The target was a glycosyltransferase family 2 protein from Staphylococcus, possibly just one domain of it. Its site was a largely helical surface where charged side chains surrounded a small hydrophobic patch.

Target sequence: MEKLLSIVVPVYNNAYFLETCIESINKLNINKDKIEAIFVDDRSSDNSLEIVESFATKYDFIKVIQLAENTGSPS

The starting antibody Fv: VH: EVQLVESGGGLIQPGGSLRLSCVVSGFTISDYGVSWIRQAPGKGLEWVSVIVKDGTTYYADSVKGRFTISRDSSQNTLYLQMNSLRAEDTAVYYCARDHNEYHAWGQGTLVTVSS VL: DIQMTQSPSPLSASVGDRVTITCQASQDVFKYVNWYQQKPGKAPKLLIHDASTLRAGVPSRFSGSGSGTDFTFTISSLQPEDIATYYCQQDFTPPWTFGGGTKVEIK

Backbone model:
């Protein structure tokens, strides 16, 4: 399905922002089949990855990518 | 109208196998997360398993390795394959559509595991 | 797995009483707690989702609050038709575990 909006969100040790961010996207007045939010985890040491993975089970518009250990850079 | 109808329950001996079915109508089964939840007689609710929209499956620890959730979109049906059944698996098994606004449950099918 | 510890169980109250049921999650589930009502012989019915959002058609005497790990379900004025068992459930992280239930009785 063609997406009208793709949002890329960097994830690095920002666990407490993730719920607010995701719920803001969920509240958008757009057909969620036309939206995707791609959360890119840069090897978080807090529970950020677990949180976004839980949200991916809850919301279809969420996709999660974990960066390889040795990148070290924002993508 | 949304309906979920469970079937396939019955009496089985420990170590046996049983397959439950949940035929849904009023929605396409692959458009929602759909779950199995069970309730032992006189006891509380226990979540058993889910298949989410993209086909990923999750299981409660108590059933991992013994139970398999699946769906058939052409028949609009959810399944629970239950192997190596134990007495503690005795329960009414419900299927449910997991959605905040459209959450719906079947009426349940009884599974009794007894010698 | 996230454990949901529900209390009290059971609970007796008079018609018109304020009834409060609590549920504690073993880890942070944000707002993602549901409350169900189950009458004998019936499938459970969802009353509240996202801790405090009342499902359409549910009477306004039912309410919920909380976030993080501590959640509260309230019946502001108990009615005879509210005799049931009430369950909390977290639906944030699979397995989507239920609390042990609270059987509410009149008297």
């Amino acid at each position: 399905m063609e997406k009208l909006l793709s949002i890329v969100v960097p994830v690095y040790n920002n666990a407490y922002f993730l719920e607010t961010c995701i719920e803001s996207i969920n509240k958008l007045n757009i057909n969620k089949d036309k939206i995707e939010a791609i959360f890119v985890d840069d090897r978080s040491s807090d529970n950020s990855l677990e949180i976004v993975e839980s949200f991916a089970t809850k919301y279809d518009f969420i996709k999660v990518i974990q960066l390889a250990e040795n990148t070290g850079s924002p993508s | 109208e949304v309906q979920l109808v469970e079937s396939g329950g019955g009496l089985i001996q420990p170590g046996g196998s049983l397959r439950l079915s949940c035929v849904v109508s009023g929605f396409t089964i692959s458009d929602y997360g759909v779950s199995w939840i069970r309730q032992a007689p006189g006891k509380g609710l226990e979540w058993v398993s889910v298949i989410v929209k993209d086909g990923t499956t999750y299981y409660a620890d108590s059933v991992k390795g013994r139970f398999t959730i699946s769906r058939d979109s052409s028949q609009n049906t959810l399944y629970l394959q239950m192997n190596s059944l134990r007495a503690e698996d005795t329960a009414v098994y419900y299927c449910a559509r997991d959605h905040n606004e459209y959450h719906a449950w079947g009426q349940g099918t009884l599974v009794t595991v007894s010698s | 797995d996230i454990q949901m510890t529900q209390s009290p169980s059971p609970l007796s109250a008079s018609v018109g009483d304020r009834v409060t049921i609590t549920c504690q999650a073993s880890q942070d589930v944000f707002k993602y707690v549901n409350w169900y009502q189950q009458k004998p012989g019936k499938a459970p019915k969802l009353l509240i989702h996202d801790a405090s959002t009342l499902r359409a058609g549910v009477p306004s005497r039912f309410s919920g609050s909380g976030s993080g790990t501590d959640f509260t379900f309230t019946i502001s004025s108990l009615q005879p038709e509210d005799i049931a068992t009430y369950y909390c459930q977290q639906d944030f992280t699979p397995p989507w575990t239920f609390g042990g239930g609270t059987k509410v009785e009149i008297k």

Numbering ran sequentially along each chain. All structures and binding changes were computed predictions, with nothing measured at the bench.

At the start, light Phe30, Lys31 and Tyr32 in CDR-L1 met target Glu19 and Glu23, while CDR-L3 lay along the target helix running from Ile51 to Lys58. In CDR-H2, heavy Lys53 formed salt bridges with target Asp33 and Asp60. Each step was made on the best design so far and compared with it.

Step 1 combined heavy Lys53Glu, light Tyr32Phe and light Pro94Phe. The way I saw it, this was a non-event for predicted binding, though the antibody settled in a different pose. Heavy Glu53 lost the salt bridges and sat near the like charge of target Asp33. Light Phe32, lacking the hydroxyl that could bond to target Glu19 and Glu23, packed on target Leu4, Lys34 and Ile35 instead. Light Phe94 left target Thr57 for Asn29 and Ile30. The starting design was retained.

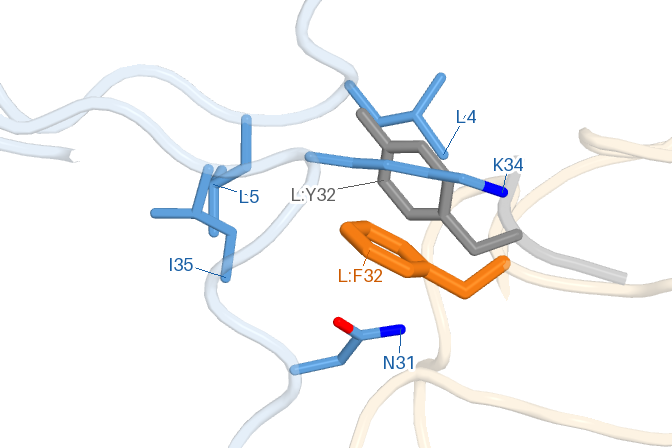
Light Tyr32Phe near target Leu4, Lys34 and Ile35, with the old binder overlaid on the new pose, the old side chain gray, the new one orange and the target residues blue. In every panel, a dashed line is a polar contact in that particular model; the description keeps to bonds found in a majority of the models.

In step 2, heavy His99Asn kept modelled binding about steady. Neither side chain at this CDR-H3 position had a lasting target contact, which probably explained the indifference. It was not carried forward.

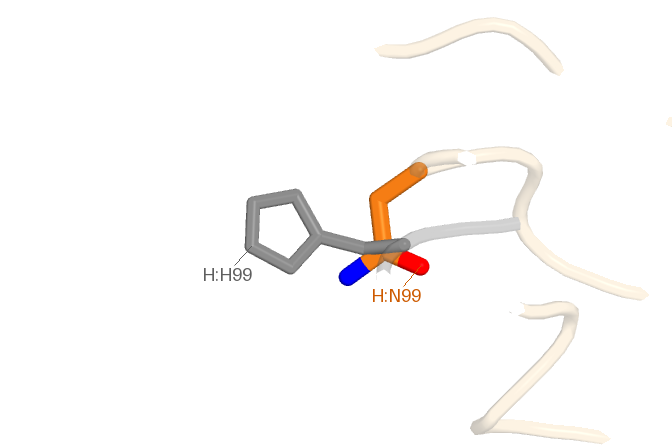
Heavy His99Asn, with no target residue close enough to draw.

Step 3 paired light Asp50Asn with light Phe92Glu. In our computational screen, the pair was predicted to weaken binding and was dropped. Light Asp50 in CDR-L2 had no regular partner, but light Phe92 had packed against target Ile51, Ser54 and Phe55. Burying a carboxylate there was a plausible cost, although the variant gave no reliable pose and the mutations were not separated.

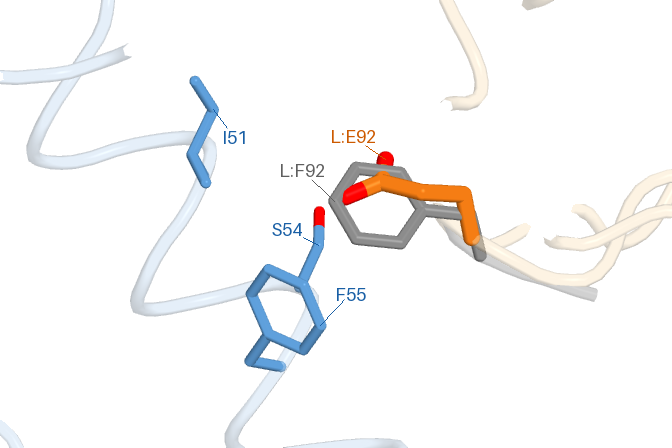
Light Phe92Glu beside target Ile51, Ser54 and Phe55.

Step 4 brought heavy Lys53Asn, light Lys31His and light Trp96Leu, which I read as a loss for predicted binding. Both lysines had formed salt bridges, light Lys31 with target Glu23, and mostly neutral replacements would not be expected to keep them. Light Trp96 had only grazed target Thr57. The new placement was too uncertain to assign blame, and all three were discarded.

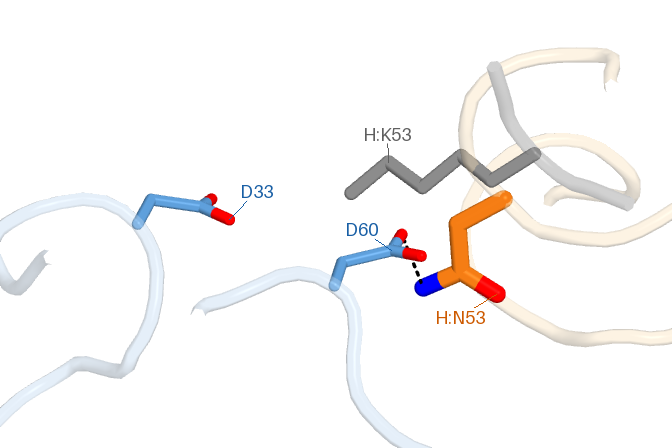
Heavy Lys53Asn with target Asp33 and Asp60.

In step 5, heavy Val52Tyr lowered computed binding and was set aside. The valine in CDR-H2 had just brushed target Thr57. A large ring may have crowded that spot, but no dependable pose emerged to show it.

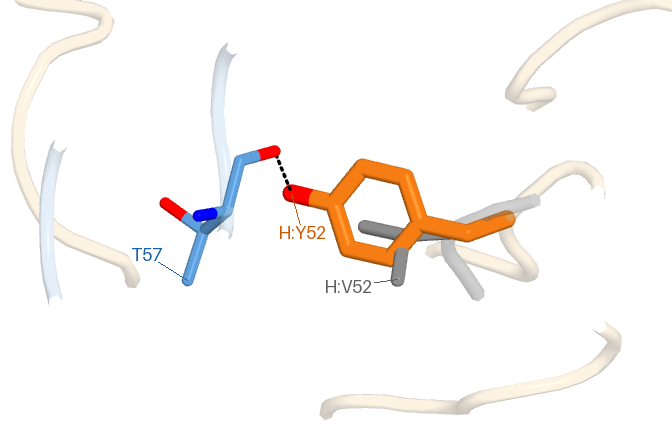
Heavy Val52Tyr next to target Thr57.

Step 6, light Tyr32Ile, was predicted to weaken binding. The tyrosine had hydrogen-bonded to target Glu19 and Glu23 while packing on both and on target Phe55 and Lys58. Isoleucine offered neither a hydroxyl nor a flat ring, which likely explained why the model could no longer place the antibody with confidence. Tyrosine stayed.

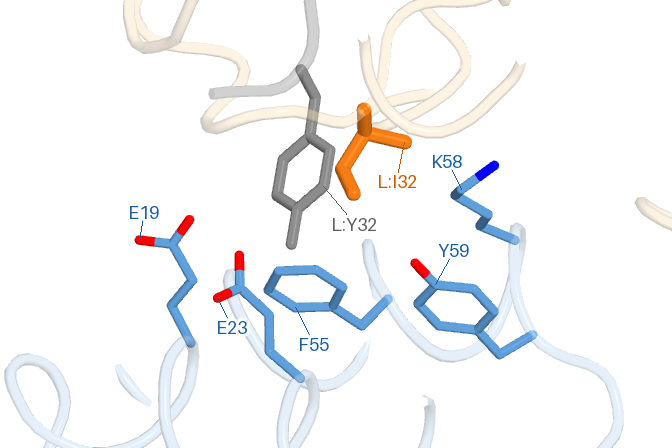
Light Tyr32Ile among target Glu19, Glu23, Phe55, Lys58 and Tyr59.

Step 7 joined light Asp50Ala and light Trp96Phe, and to my eye was a loss for modelled binding. The aspartate had no persistent contact and the tryptophan only skimmed target Thr57, so the contacts did not explain the result. The pose became uncertain, and neither mutation was kept.

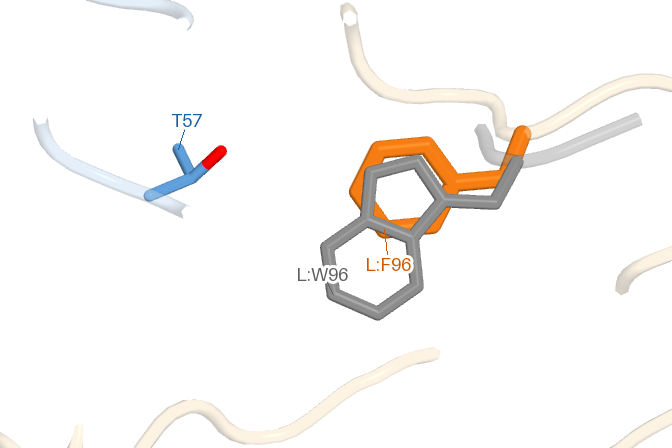
Light Trp96Phe near target Thr57.

In step 8, light Pro94His lowered predicted binding and was rejected. The proline in CDR-L3 had rested against target Thr57. The polar imidazole may have suited that contact poorly, though there was no trustworthy pose to inspect.

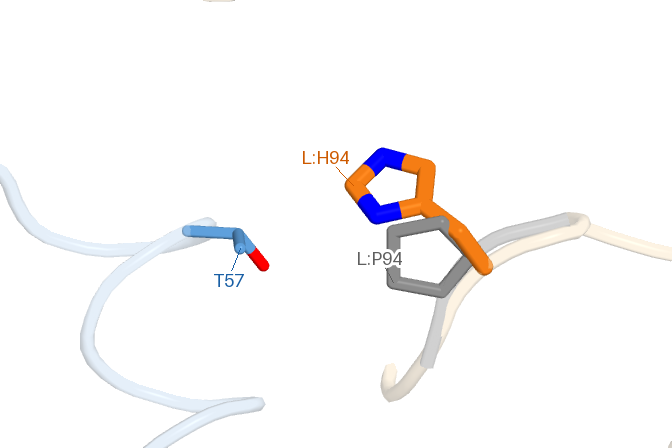
Light Pro94His beside target Thr57.

Step 9 combined heavy Tyr58Ala, light Asp91Glu and light Phe92Tyr. In our screen, the set was predicted to strengthen binding, and it became the best design so far. The pose shifted. Heavy Ala58 gave up the tyrosine's packing on target Thr57. At light 91, the salt bridge to target Lys58 gave way to a hydrogen bond from the glutamate's backbone. Light Tyr92 kept a ring on target Ile51 and Phe55, and its backbone bonded to target Ser54.

Elsewhere, heavy Val52 now packed on target Glu53 and Thr57, and heavy Lys53 gained target Ala56 while losing its salt bridge to Asp33 and its packing on Asp60. Light Phe30 left target Ile51. The gain could have come from this overall reseating, and no single mutation could be credited.

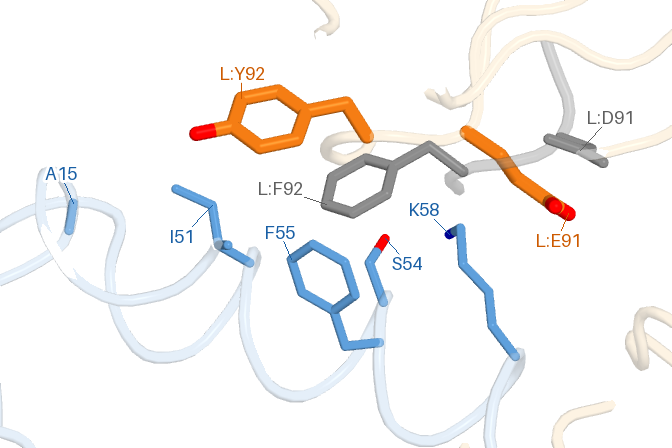
Light Phe92Tyr and Asp91Glu with target Ala15, Ile51, Ser54, Phe55 and Lys58.

Step 10 introduced light Phe30Leu, Tyr32Phe and Thr93Trp, which I took as a large loss for predicted binding. Light Phe30 had packed on target Glu19, and light Thr93 had lightly touched target Asn47, Glu50, Ile51 and Ser54, where tryptophan might not fit. Light Phe32 could not make the tyrosine's hydrogen bonds, and in step 1 it had gone with a different pose. This time no convincing pose appeared, and the set was dropped with the cause unresolved.

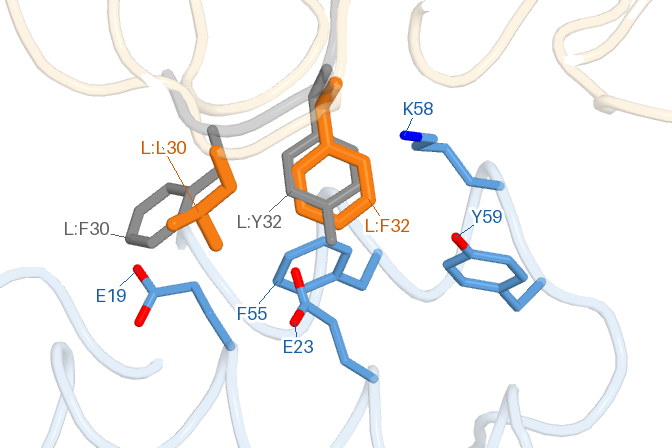
Light Tyr32Phe and Phe30Leu near target Glu19, Glu23, Phe55, Lys58 and Tyr59.

In step 11, light Tyr32Asp sharply lowered computed binding and was discarded. It removed the ring and put a negative charge where the hydroxyl had bonded to target Glu19 and Glu23. Repulsion on top of lost packing seemed the likely reason, though the variant could not be placed reliably.

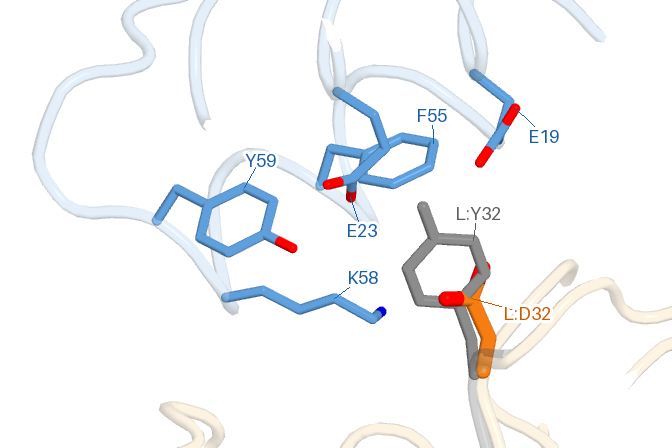
Light Tyr32Asp with target Glu19, Glu23, Phe55 and Lys58.

Step 12, with heavy Thr56Gln, light Phe30Tyr and light Thr93Asn, was predicted to weaken binding. Heavy Thr56 in CDR-H2 had been hydrogen-bonding to target Glu53 and Gln66, and the longer glutamine may have overshot them. The light mutations altered the packing residue at target Glu19 and the glancing contact around target Ile51. Without a credible pose, their shares were unknown. None was kept.

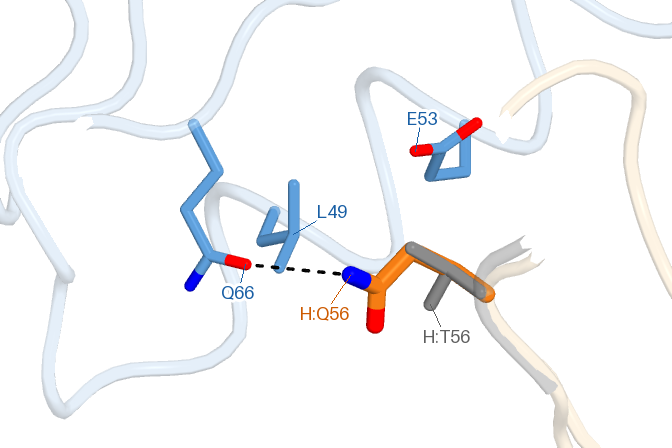
Heavy Thr56Gln near target Leu49, Glu53 and Gln66.

Step 13, light Glu91Ile, was by my reading a large loss for modelled binding. The glutamate had bonded to target Lys58 through its backbone, which isoleucine also has, so that contact alone did not explain the result. Losing a negative charge near the lysine, or straining the loop with a branched side chain, may have unsettled the pose. Glutamate stayed.

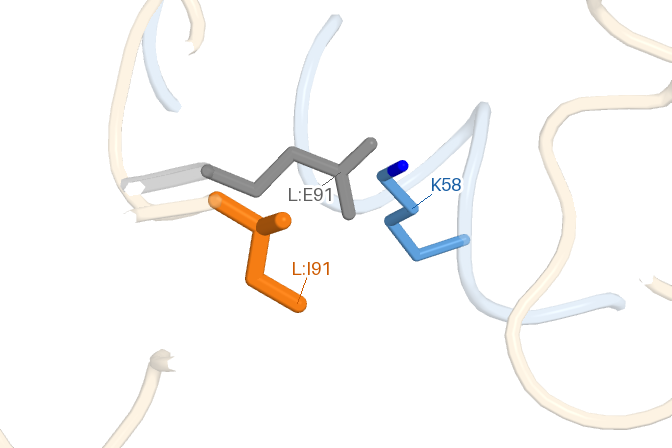
Light Glu91Ile beside target Lys58.

In step 14, heavy His99Ser, light Tyr32Lys and light Tyr92Glu together lowered predicted binding steeply. Heavy His99 had by then been packing on and hydrogen-bonding to target Asp60, perhaps beyond a serine's reach. Both light tyrosines had packed on target Phe55. Lysine might have complemented target Glu19 and Glu23, but I suspected that exchanging two rings for charges cost more. No clear pose formed, and the set was rejected.

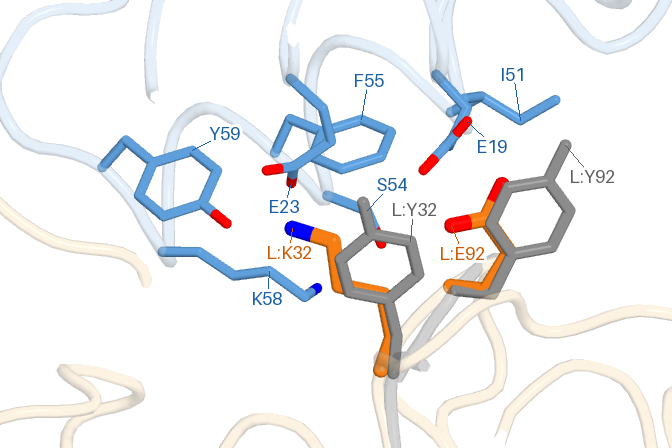
Light Tyr32Lys and Tyr92Glu with target Glu19, Glu23, Ile51, Phe55 and Lys58.

Step 15 paired heavy Asp54Ser with light Tyr92Phe and was predicted to leave binding about unchanged. Heavy Asp54 had bonded to target Gln66 while sitting near the like charge of target Glu53. The serine bonded to that glutamate instead, and heavy Thr56 also lost its bond to target Gln66. Light Phe92 kept the tyrosine's contacts and added target Ala15, suggesting that the ring mattered more than the hydroxyl. The step 9 design remained in place.

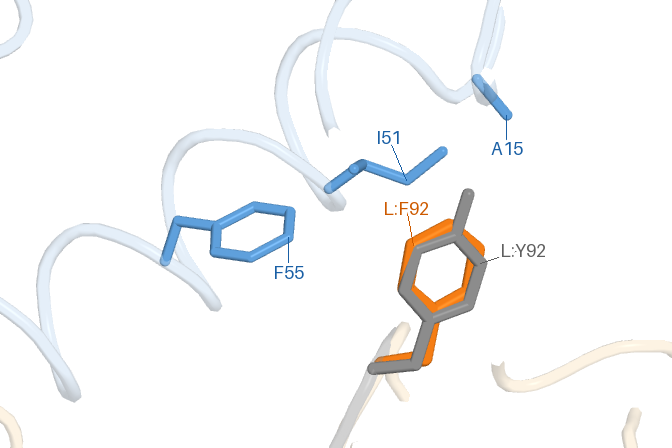
Light Tyr92Phe against target Ala15, Ile51 and Phe55.

Step 16, light Pro94Phe, was as I saw it a gain for predicted binding, and it was carried forward. In this pose the proline had packed only on target Glu50, whereas the phenylalanine covered target Glu50, Glu53 and Ser54. The broader nonpolar face probably helped. Light Asp50 gained a hydrogen bond to target Tyr59, and light Thr93 packed on target Ile51. In exchange, heavy Val52 left target Glu53, heavy Asp54 lost its bond to target Gln66, and light Tyr92 lost its backbone bond to target Ser54.

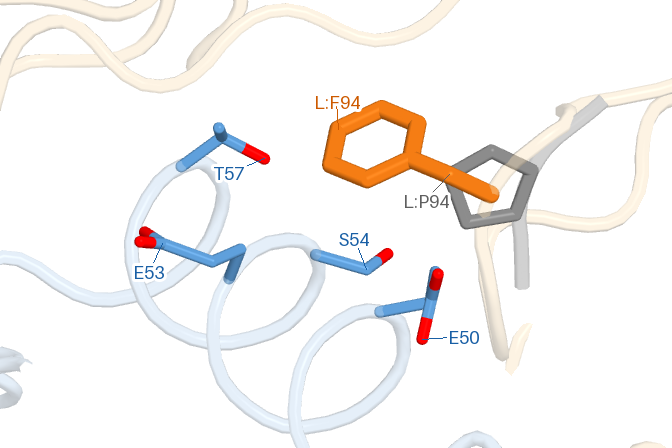
Light Pro94Phe with target Glu50, Glu53, Ser54 and Thr57.

In step 17, heavy Ala58Tyr with heavy His99Asn raised computed binding, and both were kept. The alanine had made no lasting contact, while the restored tyrosine packed on target Glu50 and Glu53. Heavy Asn99 kept the histidine's hydrogen bond to target Asp60 without its packing. Heavy Asn100 gained a backbone-to-backbone bond with target Lys58, heavy Asp54 regained target Gln66, and light Lys31 packed on target Glu23. Heavy Thr56 let go of target Glu53, and light Phe94 of target Glu50. Heavy His99Asn had been neutral in step 2, but in another pose, so the credit could not be divided.

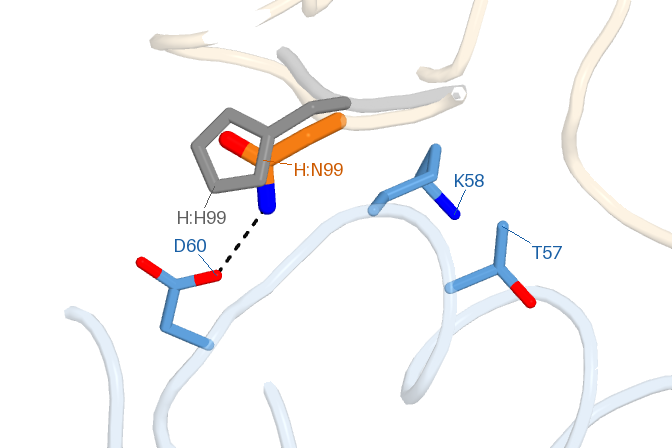
Heavy His99Asn near target Thr57, Lys58 and Asp60.

The step 17 design was the best overall, differing from the start by heavy His99Asn and light Asp91Glu, Phe92Tyr and Pro94Phe. Its predicted binding was far better than the start's, with moderate confidence in the modelled interface.

Its sequence: VH: EVQLVESGGGLIQPGGSLRLSCVVSGFTISDYGVSWIRQAPGKGLEWVSVIVKDGTTYYADSVKGRFTISRDSSQNTLYLQMNSLRAEDTAVYYCARDNNEYHAWGQGTLVTVSS VL: DIQMTQSPSPLSASVGDRVTITCQASQDVFKYVNWYQQKPGKAPKLLIHDASTLRAGVPSRFSGSGSGTDFTFTISSLQPEDIATYYCQQEYTFPWTFGGGTKVEIK

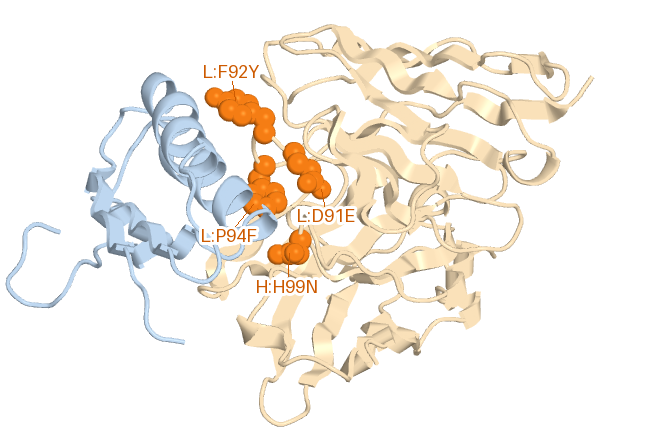
The whole final complex, with the target pale blue, the binder pale orange and the side chains that differ from the start as orange spheres.

The predictions favored aromatic rings along the target's helices, bordered by polar contacts. In the light chain, that meant Tyr32 bonding to target Glu19 and Glu23 while packing on Phe55, with Lys31 pairing with target Glu23. It also meant an acidic residue at 91 near target Lys58, tyrosine or phenylalanine at 92 over target Ile51 and Phe55, and, in the shifted pose, phenylalanine at 94 on target Glu53 and Ser54. With less isolated evidence, the heavy chain was served by Tyr58 on target Glu50 and Glu53, short polar residues at 54 and 56 near target Gln66, and a hydrogen-bonding residue at 99 facing target Asp60.

The predictions argued against nonaromatic replacements at light 32, especially an acid, and against isoleucine at light 91. Glutamate at light 92 also fared badly, though it was only tried in combinations. Tyrosine at heavy 52 and histidine at light 94 were disfavored in the starting pose.